# Minibinder mutants against a Labrenzia antibiotic biosynthesis monooxygenase

Target, antibiotic biosynthesis monooxygenase from Labrenzia sp. OB1: MPSSLFIFAEIKPKPEHFKDAQKAIIGILDQTRAESGCRSFKLFEAPDQDTLYLFEEWQDQDALDQHHAQPYTSAVFKAYEGWLAQPPHILPLHGVK

Starting binder: NEREELLAQLREAEREAIEMLEKSKNPERRAKLQEFLRRAREFLRMLEHEGVSASAIKDDVEKLYMQVMIAMML

Predicted structure:
């Protein structure tokens, strides 16, 4: 089978915006998970609550592209421009047998 | 130094915008990515060819870099 597309993201919000950043992704979890090409979309926080982590699994690149184009995804992109302490670190990954 | 750091950010933003454009089909997303690419190339020209100081455009470059990296995030 062709392998899924996996994304790992490390997100470092400004301290005063950590809860804002967390809430924004929580607010799109149900819609994102309902997209037909979404196989997994999980949000985690570091124990010290200074970093958010996303693990994502998408059927293929087209599925991820459709997700990036959704209005609710675009709204998060816009909000995050003012909330992050540094650019996010993004690792597109492939599965290993 | 500051100039080299901004050039590295701009070259990364350019590469990532091009790569995302190769993969994206949605017209509104493509338009945004094309604008990011245009801005990155404009800033590169300013630093490399027009003698604009790094400090004069630092905040704008870092904002663009942030926007590009965020566009990859979700």

Nothing here was measured; every structure and every effect on binding was predicted.

## Mutant 1

Swapping R to K at position 29, Y to F at 65 and A to E at 71 left a weaker predicted binder. The new lysine kept a hydrogen bond to target H68 and added a salt bridge to target D65. However, binder K25 lost its bonds to target D62 and D65, which may have outweighed that gain.

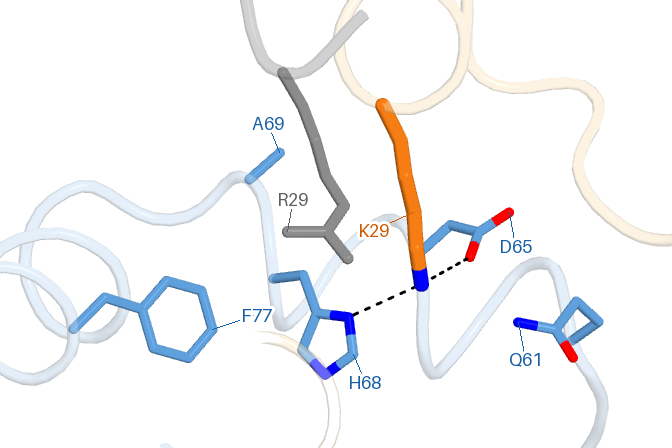
R to K at 29 near target D65 and H68, with the old side chain gray, the new one orange and target residues blue. In every panel, a dashed line is a polar contact in that particular model; the text goes by what most predictions agree on, which may be fewer bonds.

## Mutant 2

K to L at position 25, I to L at 70 and L to S at 74: a worse predicted binder. No reliable complex emerged. Binder L74 had nestled among target I25, T73, V76 and F77, probably a poor setting for small, polar serine, although the lost charge at 25 could also have mattered.

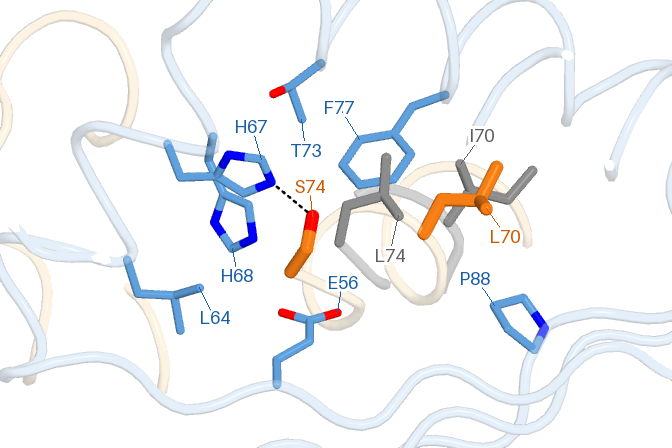
L to S at 74 and I to L at 70, with target H67, T73, F77 and P88.

## Mutant 3

Relative to the running best, R to G at position 29, Y to F at 65 and A to N at 71 seemed to disfavor the modelled complex. Positions 29 and 65 lost touch with the target, and binder K23, S24 and K25 gave up contacts with target Q61, D65 and D62, respectively. Glycine may have loosened helix 2 and the loop before it.

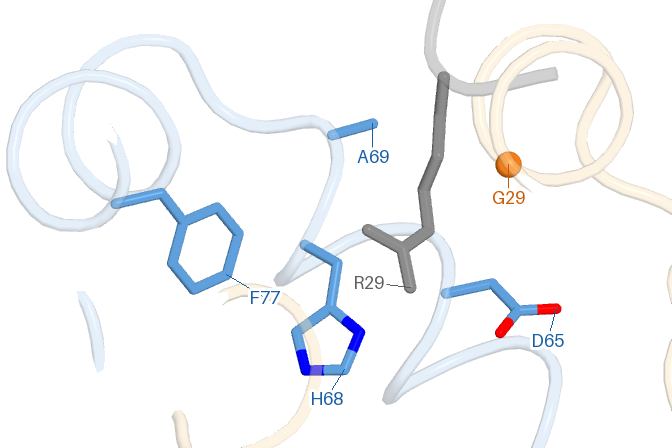
R to G at 29 beside target D65, H68 and A69.

## Mutant 4

In comparison to the running best, the binder carrying M to L at position 69 showed essentially no change in predicted affinity. Leucine lay against target P87 and P88 as methionine had, suggesting that either could cover these nonpolar rings. The starting design stayed in place.

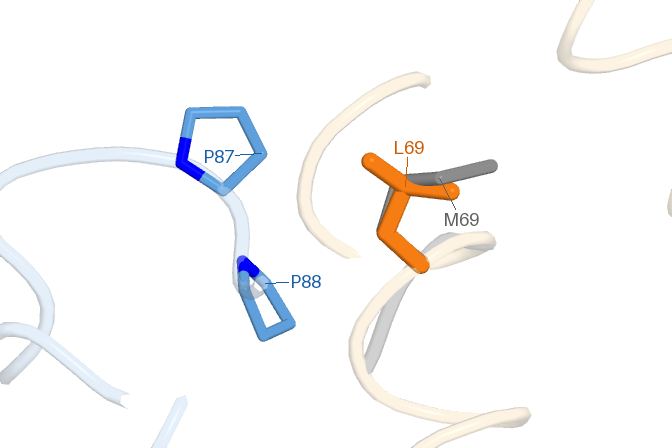
M to L at 69 with target P87 and P88.

## Mutant 5

N to M at position 26, M to F at 66 and M to K at 69 rendered the binder about equally potent in the prediction. Binder F66 retained target L84, Q86 and P87, while K69 still covered P87 and P88, presumably with its hydrocarbon stem. A new backbone hydrogen bond from position 26 to target D65 brought no net benefit, and nothing was kept.

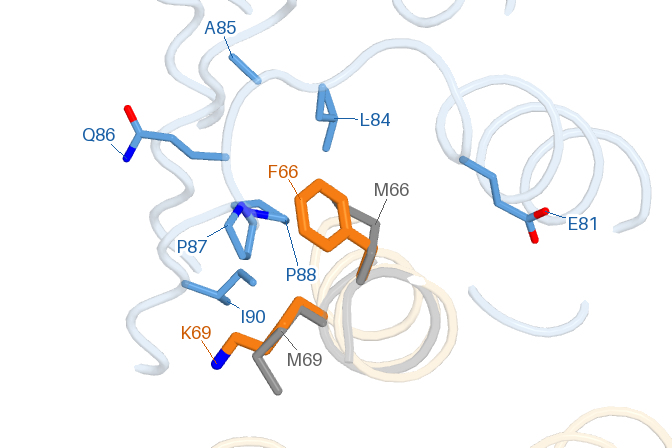
M to F at 66 and M to K at 69 along target L84, Q86, P87 and P88.

## Mutant 6

Swapping E to M at position 2, N to V at 26 and M to Q at 72 gave a stronger predicted binder, the new running best. Binder V26 still touched target A69, added Q66 and hydrogen-bonded to D65 through its backbone. Binder M73 gained a backbone bond to target H68. Position 2 made no lasting contact and Q72 only grazed the target, but no swap could be credited alone.

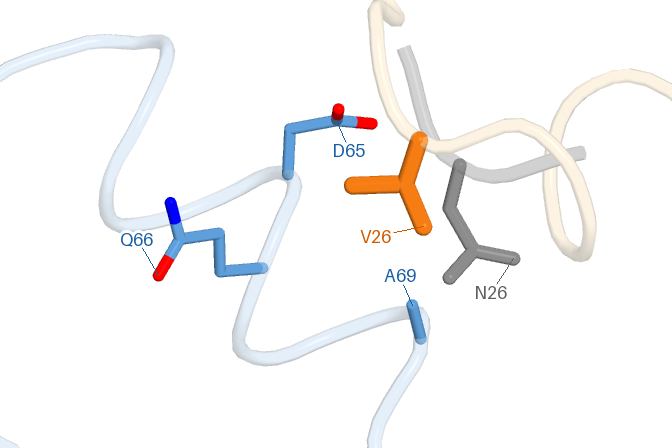
N to V at 26 with target D65, Q66 and A69.

## Mutant 7

Y to A at position 65 and Q to N at 67: no real change in predicted binding. Alanine no longer reached target P87, while asparagine still touched target E81. The tyrosine ring thus appeared dispensable, though small gains at target P88 and I90 may have compensated. Neither swap was kept.

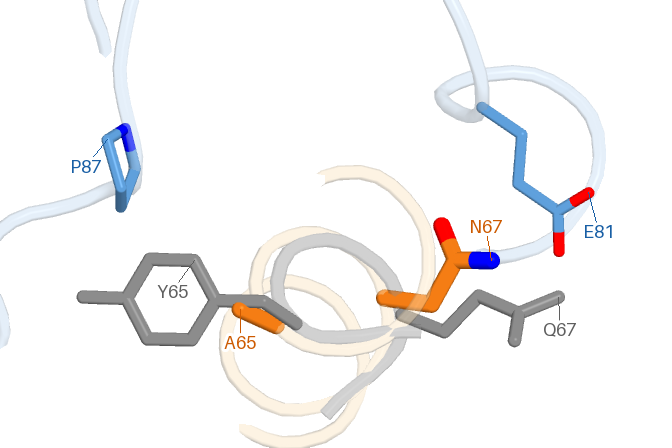
Q to N at 67 and Y to A at 65, with target E81 and P87.

## Mutant 8

Relative to the running best, K to A at position 25, R to A at 29 and M to V at 69 strongly disfavored the modelled complex. The binder could not be placed reliably. Binder K25 and R29 had formed salt bridges with target D62 and D65, respectively, so removing both charges together was a plausible cause.

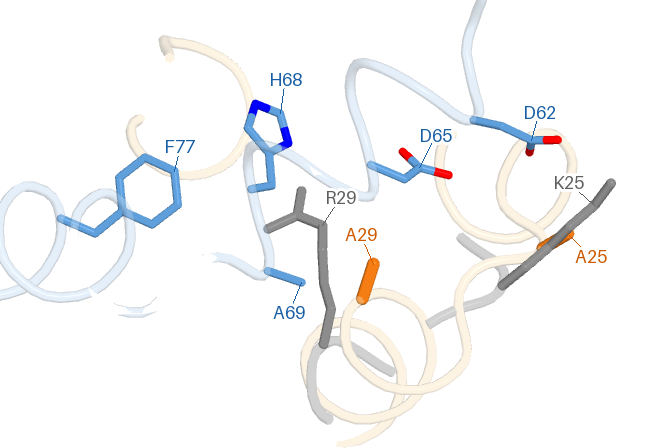
R to A at 29 and K to A at 25, with target D62, D65 and H68.

## Mutant 9

In comparison to the running best, the binder carrying K to R at position 25, V to F at 26 and R to K at 29 showed a loss of predicted affinity. Both salt bridges survived, but positions 25 and 26 lost their backbone hydrogen bonds to target D65. Bulky phenylalanine may have shifted the loop.

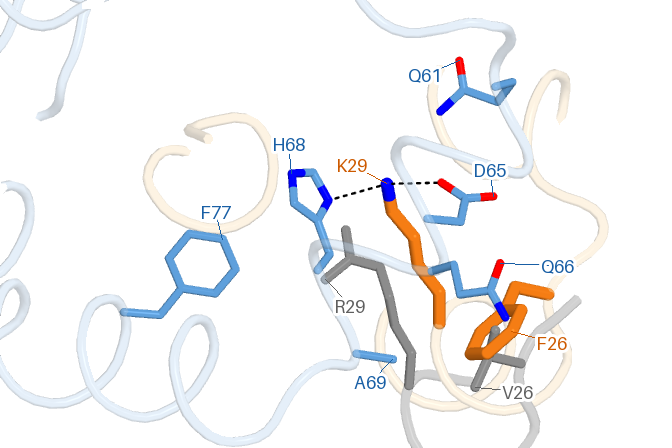
R to K at 29 and V to F at 26 near target D65, Q66, H68 and A69.

## Mutant 10

I to V at position 70, A to G at 71 and Q to M at 72 rendered the binder far less potent in the prediction. The shorter valine kept target F77 and Y80 and reached P88, but lost E81 and L84. Binder M73 also lost its backbone bond to target H68. Poorer filling of this hydrophobic patch and a helix softened by glycine were both possible causes.

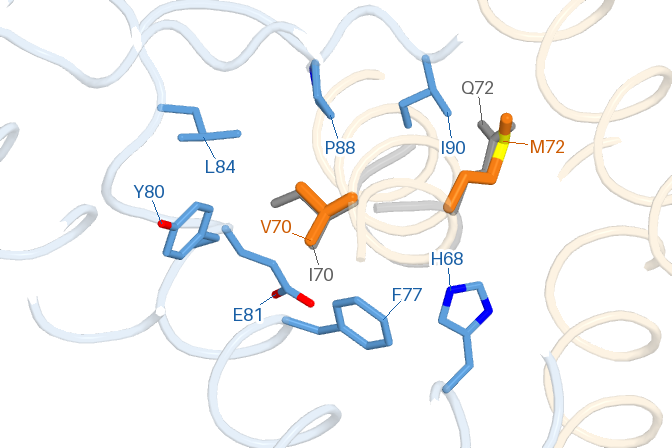
I to V at 70 and Q to M at 72, with target F77, Y80, P88 and I90.

## Mutant 11

Swapping K to H at position 23, K to V at 25 and L to H at 74 left a much weaker predicted binder. No dependable binding arrangement was found. As in mutant 2, the charge facing target D62 vanished just as a polar residue replaced binder L74, so these effects could not be separated.

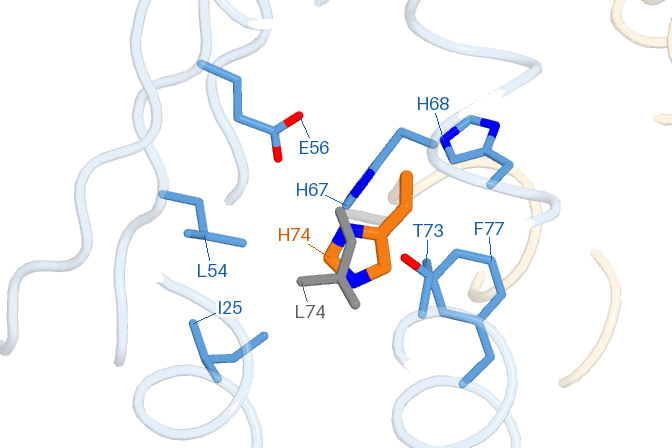
L to H at 74 among target I25, H67, T73 and F77.

## Mutant 12

D to P at position 60, I to L at 70 and M to I at 73: a better predicted binder, and the new running best. Binder L70 kept all of isoleucine's partners and added target P88. Binder I73 traded target F77 and Y80 for A9 and I90, keeping I11 and P88. Position 60 stayed clear of the target. The branched side chains may have fitted the hydrophobic surface more snugly, and L70 now looked an unlikely culprit in mutant 2.

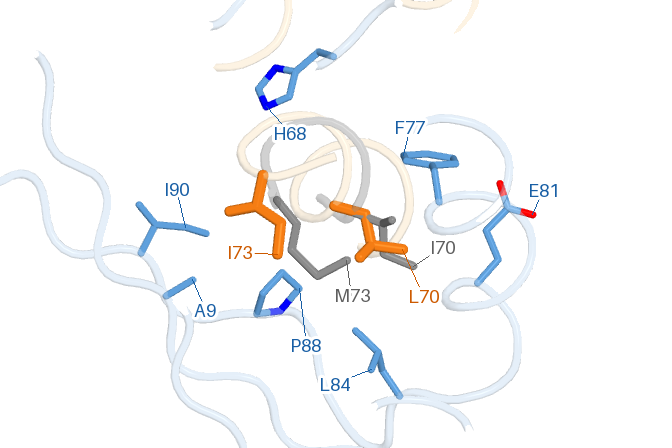
M to I at 73 and I to L at 70, with target A9, F77, P88 and I90.

## Mutant 13

Relative to the running best, M to G at position 69, I to P at 73 and L to Q at 74 heavily disfavored the modelled complex. No trustworthy placement remained. Three hydrophobic side chains that had covered target residues including I11, F77 and P88 were gone, and glycine and proline probably also disrupted the end of helix 3.

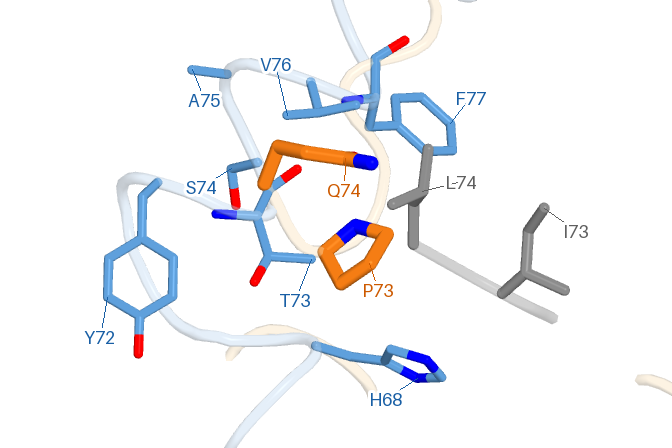
I to P at 73 and L to Q at 74, laid onto the earlier design's pose, near target H68, T73, V76 and F77.

## Mutant 14

In comparison to the running best, the binder carrying R to N at position 29, A to D at 71 and Q to K at 72 showed lower predicted affinity. Asparagine replaced the salt bridge to target D65 with hydrogen bonds, and K72 still touched target I90. Binder D71 brought a charge near target F77 with little contact to offset it. The contacts did not settle the cause.

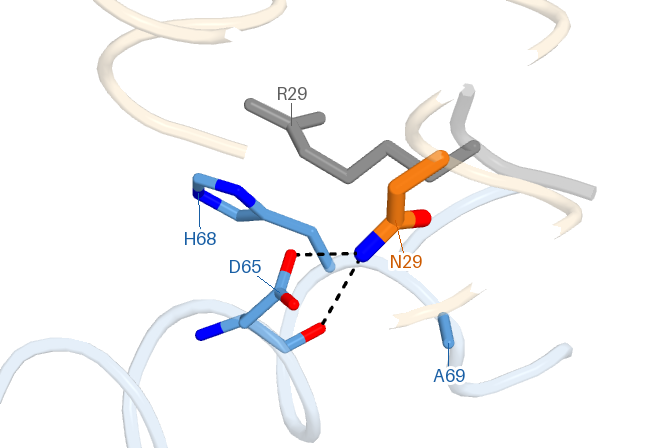
R to N at 29 with target D65, H68 and A69.

## Mutant 15

V to L at position 26 rendered the binder more potent in the prediction, and it became the running best. Valine had by now touched only target D65, whereas the longer leucine also reached Q66, probably covering more surface. The gain came even though binder R29 lost its salt bridge to target D65.

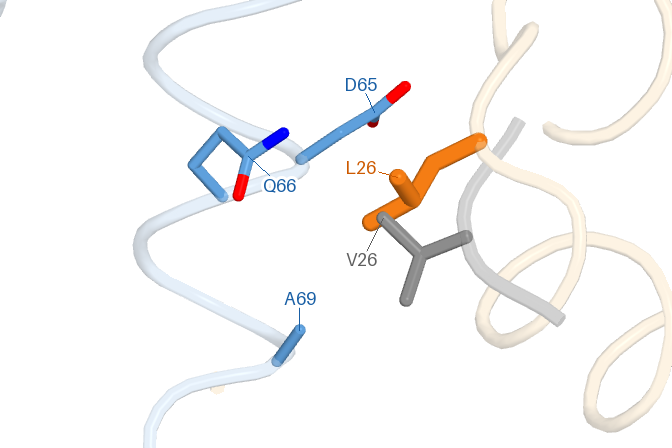
V to L at 26 beside target D65, Q66 and A69.

## Mutant 16

Swapping K to R at position 25 and R to V at 29 gave a stronger predicted binder, and both were carried forward. Binder R25 restored the salt bridge to target D62, and L26 gained a backbone bond to target D65. Valine gave up target H68 and rested against D65 instead. Position 29 apparently needed no charge when the loop was well anchored.

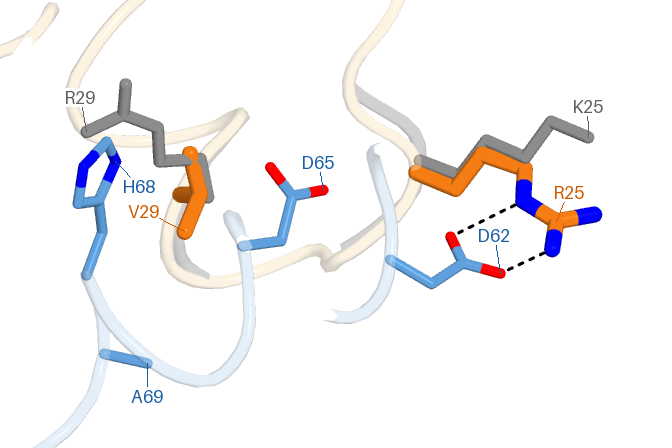
R to V at 29 and K to R at 25, with target D62, D65 and H68.

## Mutant 17

Q to D at position 67: a worse predicted binder. Glutamine had touched target F77 and E81, while aspartate kept only F77, and binder L70 also lost E81. Since neutral asparagine had been tolerated in mutant 7, repulsion from the acidic E81 seemed likelier than the shorter length to be responsible.

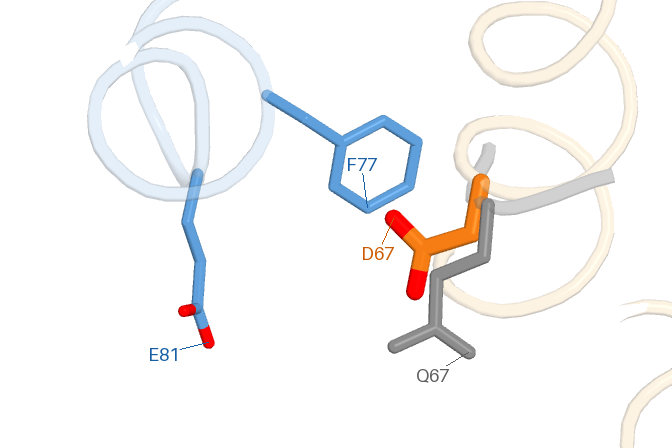
Q to D at 67 with target F77 and E81.

## The best design

Mutant 16 was the best overall, predicted to bind far better than the start. It combined the swaps of mutants 6, 12, 15 and 16.

Final binder: NMREELLAQLREAEREAIEMLEKSRLPEVRAKLQEFLRRAREFLRMLEHEGVSASAIKDPVEKLYMQVMLAQIL

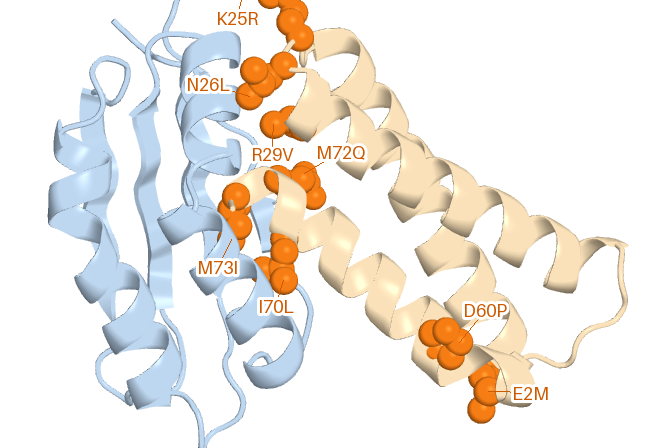
The final complex, with the target pale blue, the binder pale orange and side chains changed from the start as orange spheres.

## What the target wanted

The predictions favored two anchors. One was the hydrophobic end of the binder's helix 3: leucine at 70 against target F77, Y80 and P88, isoleucine at 73 against A9, I11 and I90, and leucine at 74 against T73, V76 and F77. Binder positions 65, 66 and 69, near target P87, were more forgiving.

The other was the binder loop at 24 to 26, favored with a positive side chain at 25 for target D62, leucine at 26, and backbone hydrogen bonds to target D65. Valine served at nearby position 29.

The predictions argued against an acid at binder position 67, facing target E81. On the less certain evidence of combined swaps, they also disfavored an uncharged residue at 25, a polar one at 74, a smaller one at 70, replacing alanine at 71, and glycine or proline at helical contact positions.